# Substitutions in an antibody Fv against a PadR-family protein

The target was the transcription regulator PadR N-terminal domain-containing protein from Actinomycetota.

Target sequence: MRKTHSLVQVAAALMEQPTARQWGYDLSQRAGVRSGVLYPTLARMLDEGWLTDGWEDSAAVRGKKRPPRRYYELTEKGCAELGAVLEAARRDARFTGMIGRFA

Starting Fv, numbered sequentially along each chain: VH: EVQLLESGGGLVQPGGSLRLSCAASGFIFRNYAMSWVRQAPGKGLEWVSSIFGGGGFTYYADSVKGRFTISRDNSKNTLYLQMNSLRAEDTAVYYCARIKFGKVATEAEFDVWGQGTTVTVSS VL: QAVLTQPASLSASPGASASLTCTLRSGISVSDYNVYWYQQKPGSPPQYLLRYFSDSNKQQGSGVPSRFSGSKDASANAGILLISGLQSEDEADYYCMIVHGNDKVFGGGTKLTVL

Every structure here, and every gain, loss or tie in binding, was estimated by computation rather than measured.

## Heavy CDR3, heavy CDR2 and the light-chain loops

In trial 1, the binder with heavy V104Y was predicted to be a far weaker hit than the starting design, which remained the template (the best design so far). Heavy Val104 had rested against the target's strand residues Thr52 and Glu73. The variant could not be placed reliably, so it is only an inference that an aromatic ring was too bulky there.

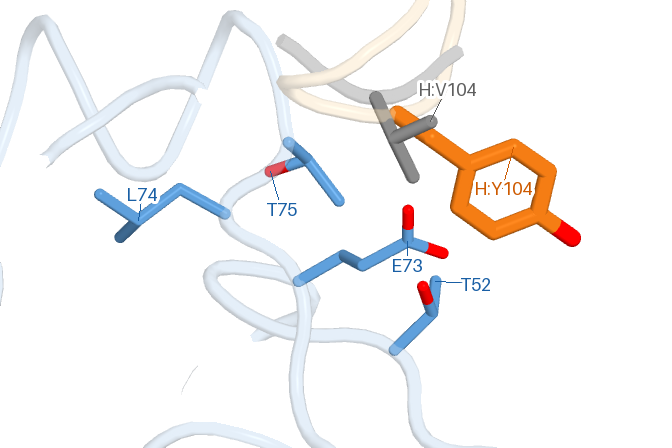
Heavy V104Y overlaid on the template's pose, with the old side chain in gray, the new one in orange, and target Thr52, Glu73, Leu74 and Thr75 in blue. Here and below, any dashes link polar atoms that lie close in one sampled model; some don't hold up in repeat predictions, and the text doesn't count them.

After heavy F52L and light G101R in trial 2, predicted affinity was higher. Heavy Phe52 had lain against target Pro18 and Cys79, whereas leucine only grazed target Met15. Light Gly101's backbone hydrogen bond to target Thr19 gave way to a faint arginine contact with target Gln17. These thinner contacts do not explain the gain, although heavy CDR3 did pack more closely against target Thr19, Arg21 and Leu74. Both substitutions entered the template, with neither individually earning the credit.

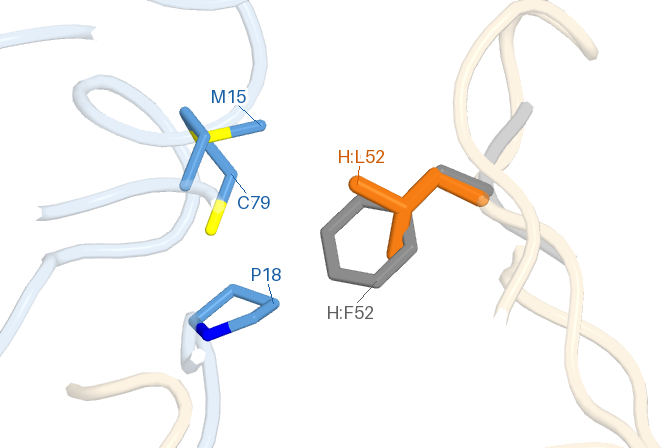
Heavy F52L beside target Met15, Pro18 and Cys79.

Judged against the new template, the modelled hold of the heavy F57S variant in trial 3 was far looser. Heavy Phe57 had covered a helical patch formed by target Met15, Gly83, Leu86 and Glu87. No dependable pose emerged, but a small, polar serine would probably leave this largely nonpolar surface uncovered.

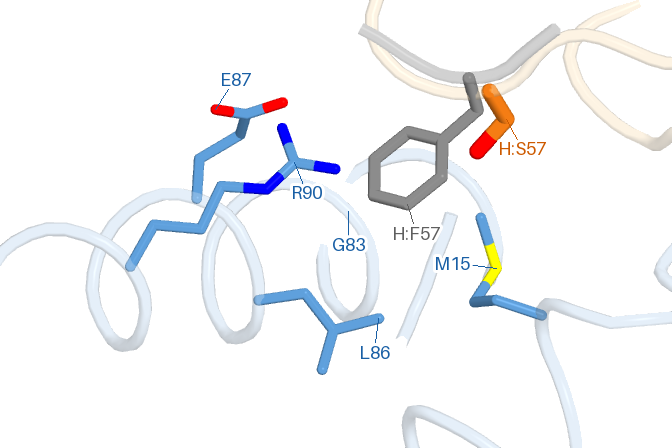
Heavy F57S overlaid on the template's pose, near target Met15, Gly83, Leu86 and Glu87.

Next to the template, the light N102R variant in trial 4 was predicted to bind worse. Light Asn102 had nestled against target Gln17 and Pro18 and hydrogen-bonded to the backbone and side chain of target Thr19. Arginine merely brushed target Glu16 and Gln17, suggesting that it was too long for the place the short amide had occupied.

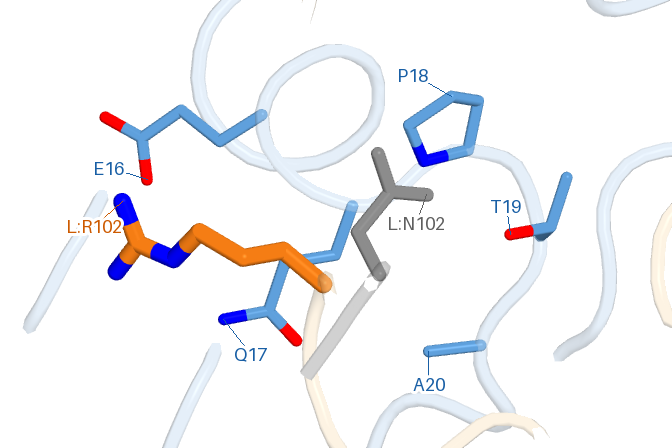
Light N102R beside the target loop around Gln17, Pro18 and Thr19.

In trial 5, the binder with light S31D and light R101S was a far weaker computed hit than the template. Light Ser31 had touched target Ala60, while light Arg101 had only just reached target Gln17. Both substitutions made the binder more negative, but without a trustworthy pose, neither charge nor either position could be singled out.

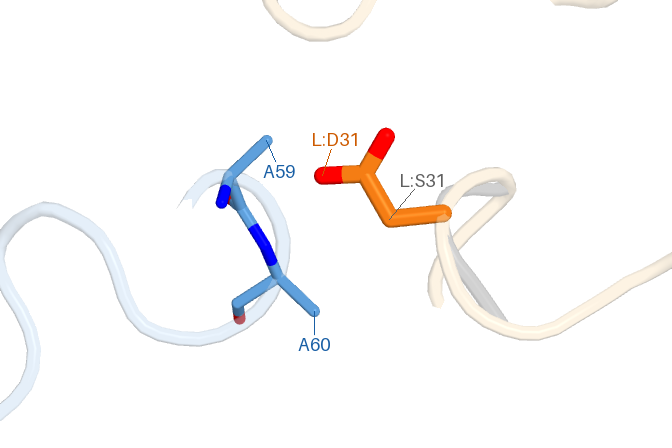
Light S31D overlaid on the template's pose, near target Ala59 and Ala60.

## The target's Glu73 strand and helical patch

After heavy T106L in trial 6, expected affinity was far lower. Heavy Thr106 had sat against target Thr19, Ala20 and Arg21 and hydrogen-bonded to target Glu73. The variant's placement was uncertain, but leucine is larger and has no hydroxyl to offer a carboxylate, and either difference could have mattered.

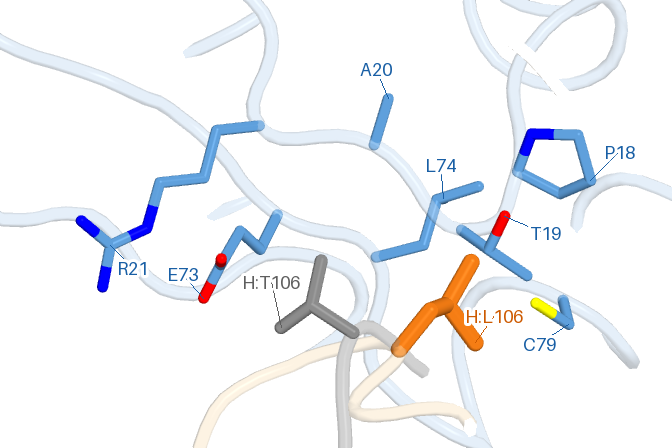
Heavy T106L among target Thr19, Ala20, Arg21 and Glu73.

With heavy F57W in trial 7, the predicted hold was looser than the template's. Tryptophan still covered target Met15, Gly83 and Leu86 but missed Glu87, and light Ser31 slipped off target Ala60. Being aromatic was apparently not enough: the patch seemed to suit phenylalanine's size and shape.

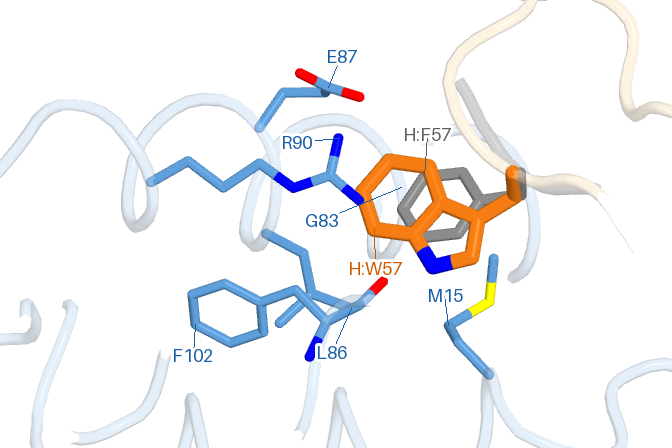
Heavy F57W facing target Met15, Gly83, Leu86 and Glu87.

The heavy A105L variant in trial 8 was modelled to bind far better than the template, and replaced it. Heavy Ala105 had contacted target Thr19 and Leu74, sharing a backbone-to-backbone hydrogen bond with the latter. Leucine kept all of this and also reached target Pro18, Thr75, Glu76 and Cys79. It probably filled space that a methyl group had left empty, burying more surface from an already anchored backbone. Elsewhere, heavy Phe57 gained contact with target Phe102.

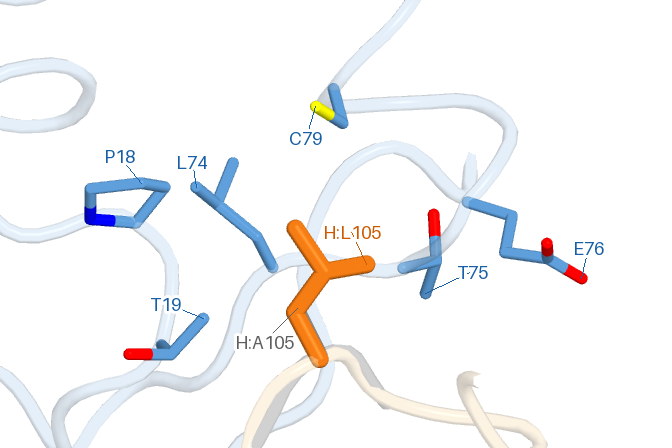
Heavy A105L among target Pro18, Thr19, Leu74, Thr75, Glu76 and Cys79.

## Around the target's Thr19 loop

In trial 9, the binder with light V99A was predicted to be a comparable hit to the template, and was not carried forward. Alanine touched target Thr19 as valine had. Light Asn102 lost its hydrogen bonds to that threonine without evident cost, so the loss of those bonds alone may not explain trial 4.

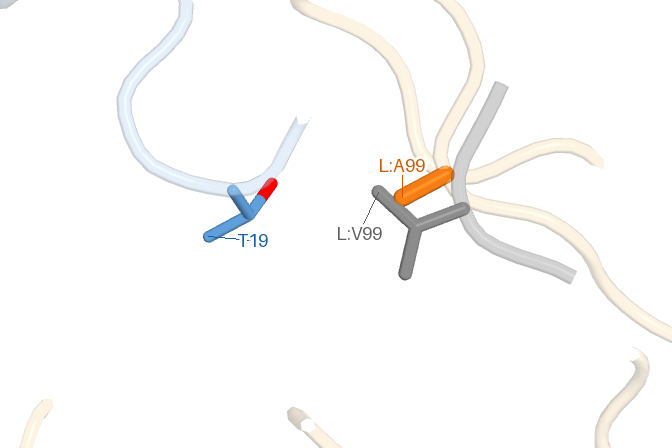
Light V99A next to target Thr19.

After heavy Y59F and heavy K103Y in trial 10, computed affinity was far lower. Heavy Tyr59 had hydrogen-bonded to the backbone of target Met15 and leaned on target Glu16 and Pro18, while heavy Lys103 had only skimmed target Thr75 and Glu76. Removing the tyrosine hydroxyl was a plausible cause, but no reliable pose was found, and the new ring at heavy 103 could also have interfered.

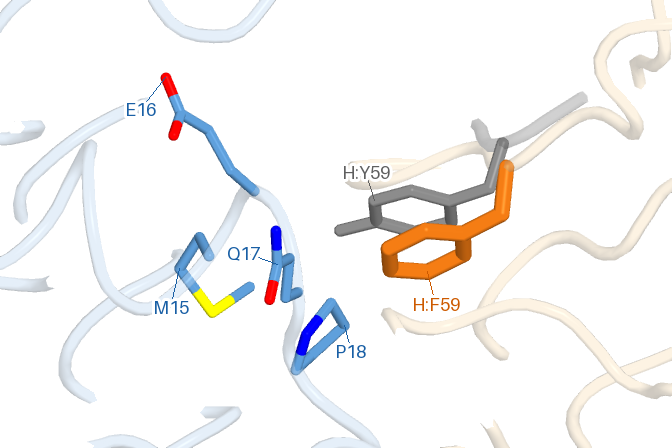
Heavy Y59F overlaid on the template's pose, near target Met15, Glu16 and Pro18.

Trial 11 combined heavy T106L, light S31N and light R101K, and the modelled hold was far looser than the template's. Heavy Leu106 touched target Thr19 and Arg21 but lacked threonine's hydrogen bond to target Glu73. The light-chain positions, previously against target Asp57 and near target Gln17 and Ala20 respectively, made no lasting contact. Given trial 6, heavy T106L was the likeliest cause.

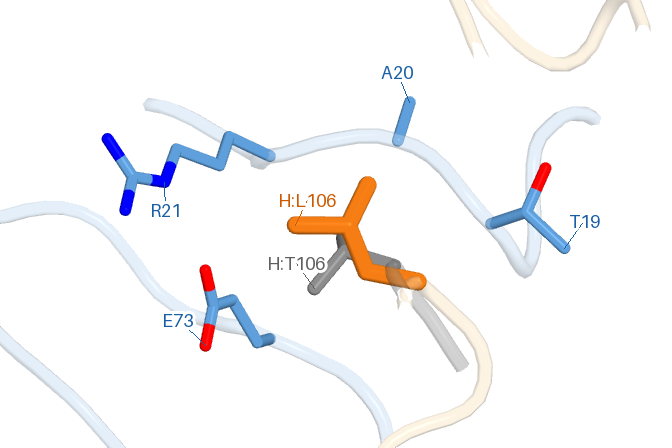
Heavy T106L with target Thr19, Ala20, Arg21 and Glu73.

Next to the template, the variant with heavy F57S and light F53K in trial 12 was expected to bind worse. Serine gave up the helical patch apart from a glancing contact with target Met15. Light Phe53 had lain against target Arg21, and lysine put a positive charge beside that positive side chain. Lost packing and repulsion may both have contributed.

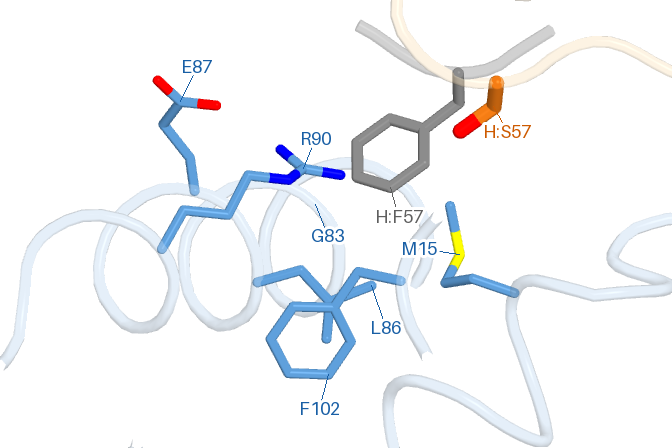
Heavy F57S facing target Met15, Gly83, Leu86 and Phe102.

## Light CDR2 and the CDR3 loops

In trial 13, the binder with heavy N31K, heavy A108L and light F53D was a stronger predicted hit and became the template. Light Asp53 replaced the ring's contact with a salt bridge to target Arg21. Heavy Leu108 reached target Thr19, where alanine had made no consistent contact, and heavy 31 had no steady partner before or after. Light Asp32 also gained a salt bridge to target Arg69. Complementing the charge of target Arg21 would fit trial 12 as well, although none of these substitutions was tested alone.

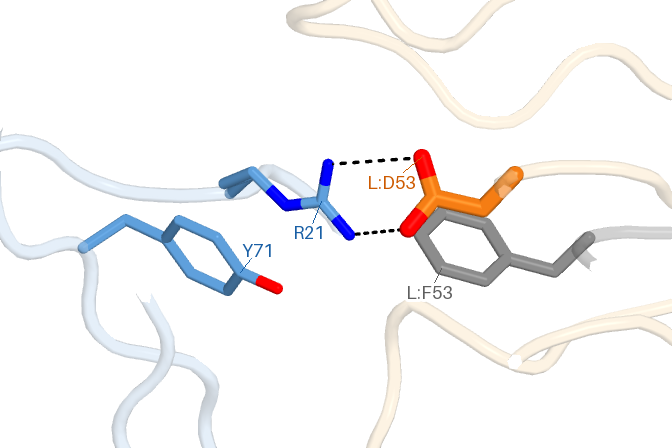
Light F53D beside target Arg21 and Tyr71.

After heavy V104L in trial 14, predicted affinity was about the same, and the template kept valine. Leucine retained contact with target Thr52, Glu73 and Thr75 but not Leu74. A new backbone hydrogen bond between heavy Lys103 and target Glu76 may have offset packing lost by heavy Leu105 and Leu108. The site seemed to tolerate a slightly longer aliphatic chain, though it had not tolerated tyrosine.

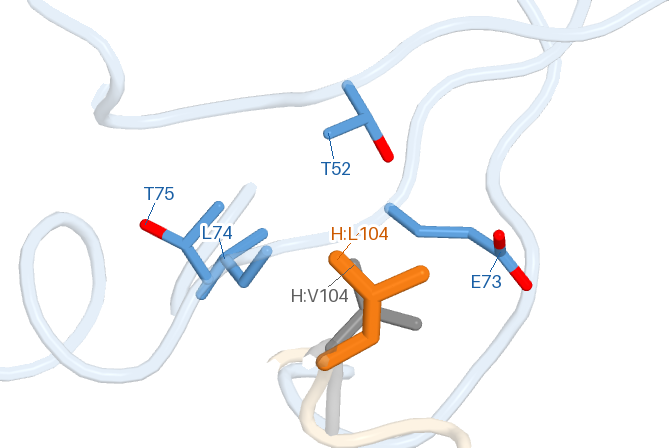
Heavy V104L near target Thr52, Glu73, Leu74 and Thr75.

With heavy L108W and light V99I in trial 15, the computed hold was looser than the template's. Tryptophan scarcely met target Thr19, against which leucine had rested. Isoleucine preserved valine's contacts with target Thr19 and Ala20, but light Asn102 came away from target Pro18. Enlarging both side chains may have crowded this loop.

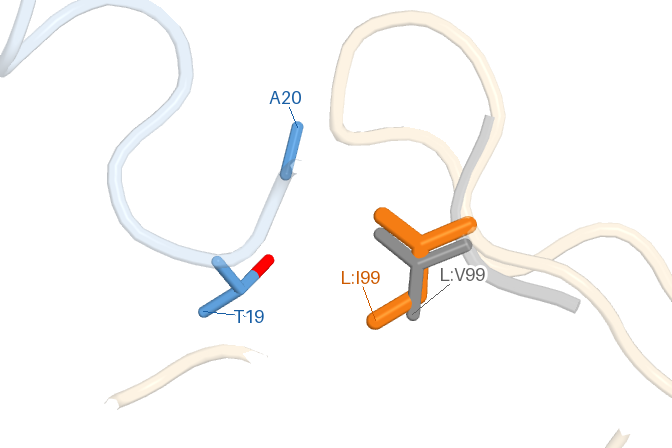
Light V99I beside target Thr19 and Ala20.

## The whole interface

The best design overall came from trial 13 and was predicted to bind far better than the start, with a confidently modelled interface. It carried heavy N31K, F52L, A105L and A108L, plus light F53D and G101R.

Final Fv: VH: EVQLLESGGGLVQPGGSLRLSCAASGFIFRKYAMSWVRQAPGKGLEWVSSILGGGGFTYYADSVKGRFTISRDNSKNTLYLQMNSLRAEDTAVYYCARIKFGKVLTELEFDVWGQGTTVTVSS VL: QAVLTQPASLSASPGASASLTCTLRSGISVSDYNVYWYQQKPGSPPQYLLRYDSDSNKQQGSGVPSRFSGSKDASANAGILLISGLQSEDEADYYCMIVHRNDKVFGGGTKLTVL

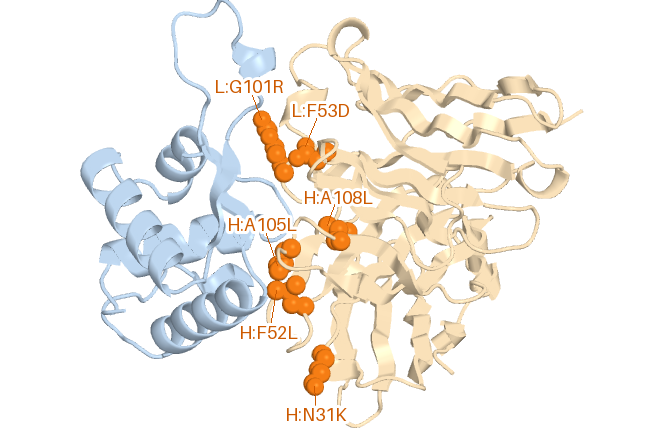
The final complex, with the target in pale blue, the binder in pale orange and the substituted side chains as orange spheres.

The predictions favored a heavy CDR3 lying against the target's Glu73 strand: valine or leucine at heavy 104, leucine at heavy 105 with its backbone bonded to target Leu74, and threonine at heavy 106 bonded to target Glu73. They also favored heavy Phe57 over the helical patch and the short, polar light Asn102 against the target's Thr19 loop. With less certainty, since substitutions came together, they supported a hydroxyl-bearing ring at heavy 59, leucine at heavy 108 and an acid at light 53 facing target Arg21.

They argued against tyrosine at heavy 104, leucine at heavy 106, serine or tryptophan at heavy 57 and arginine at light 102, and more tentatively against a positive charge beside target Arg21 or further bulk around target Thr19.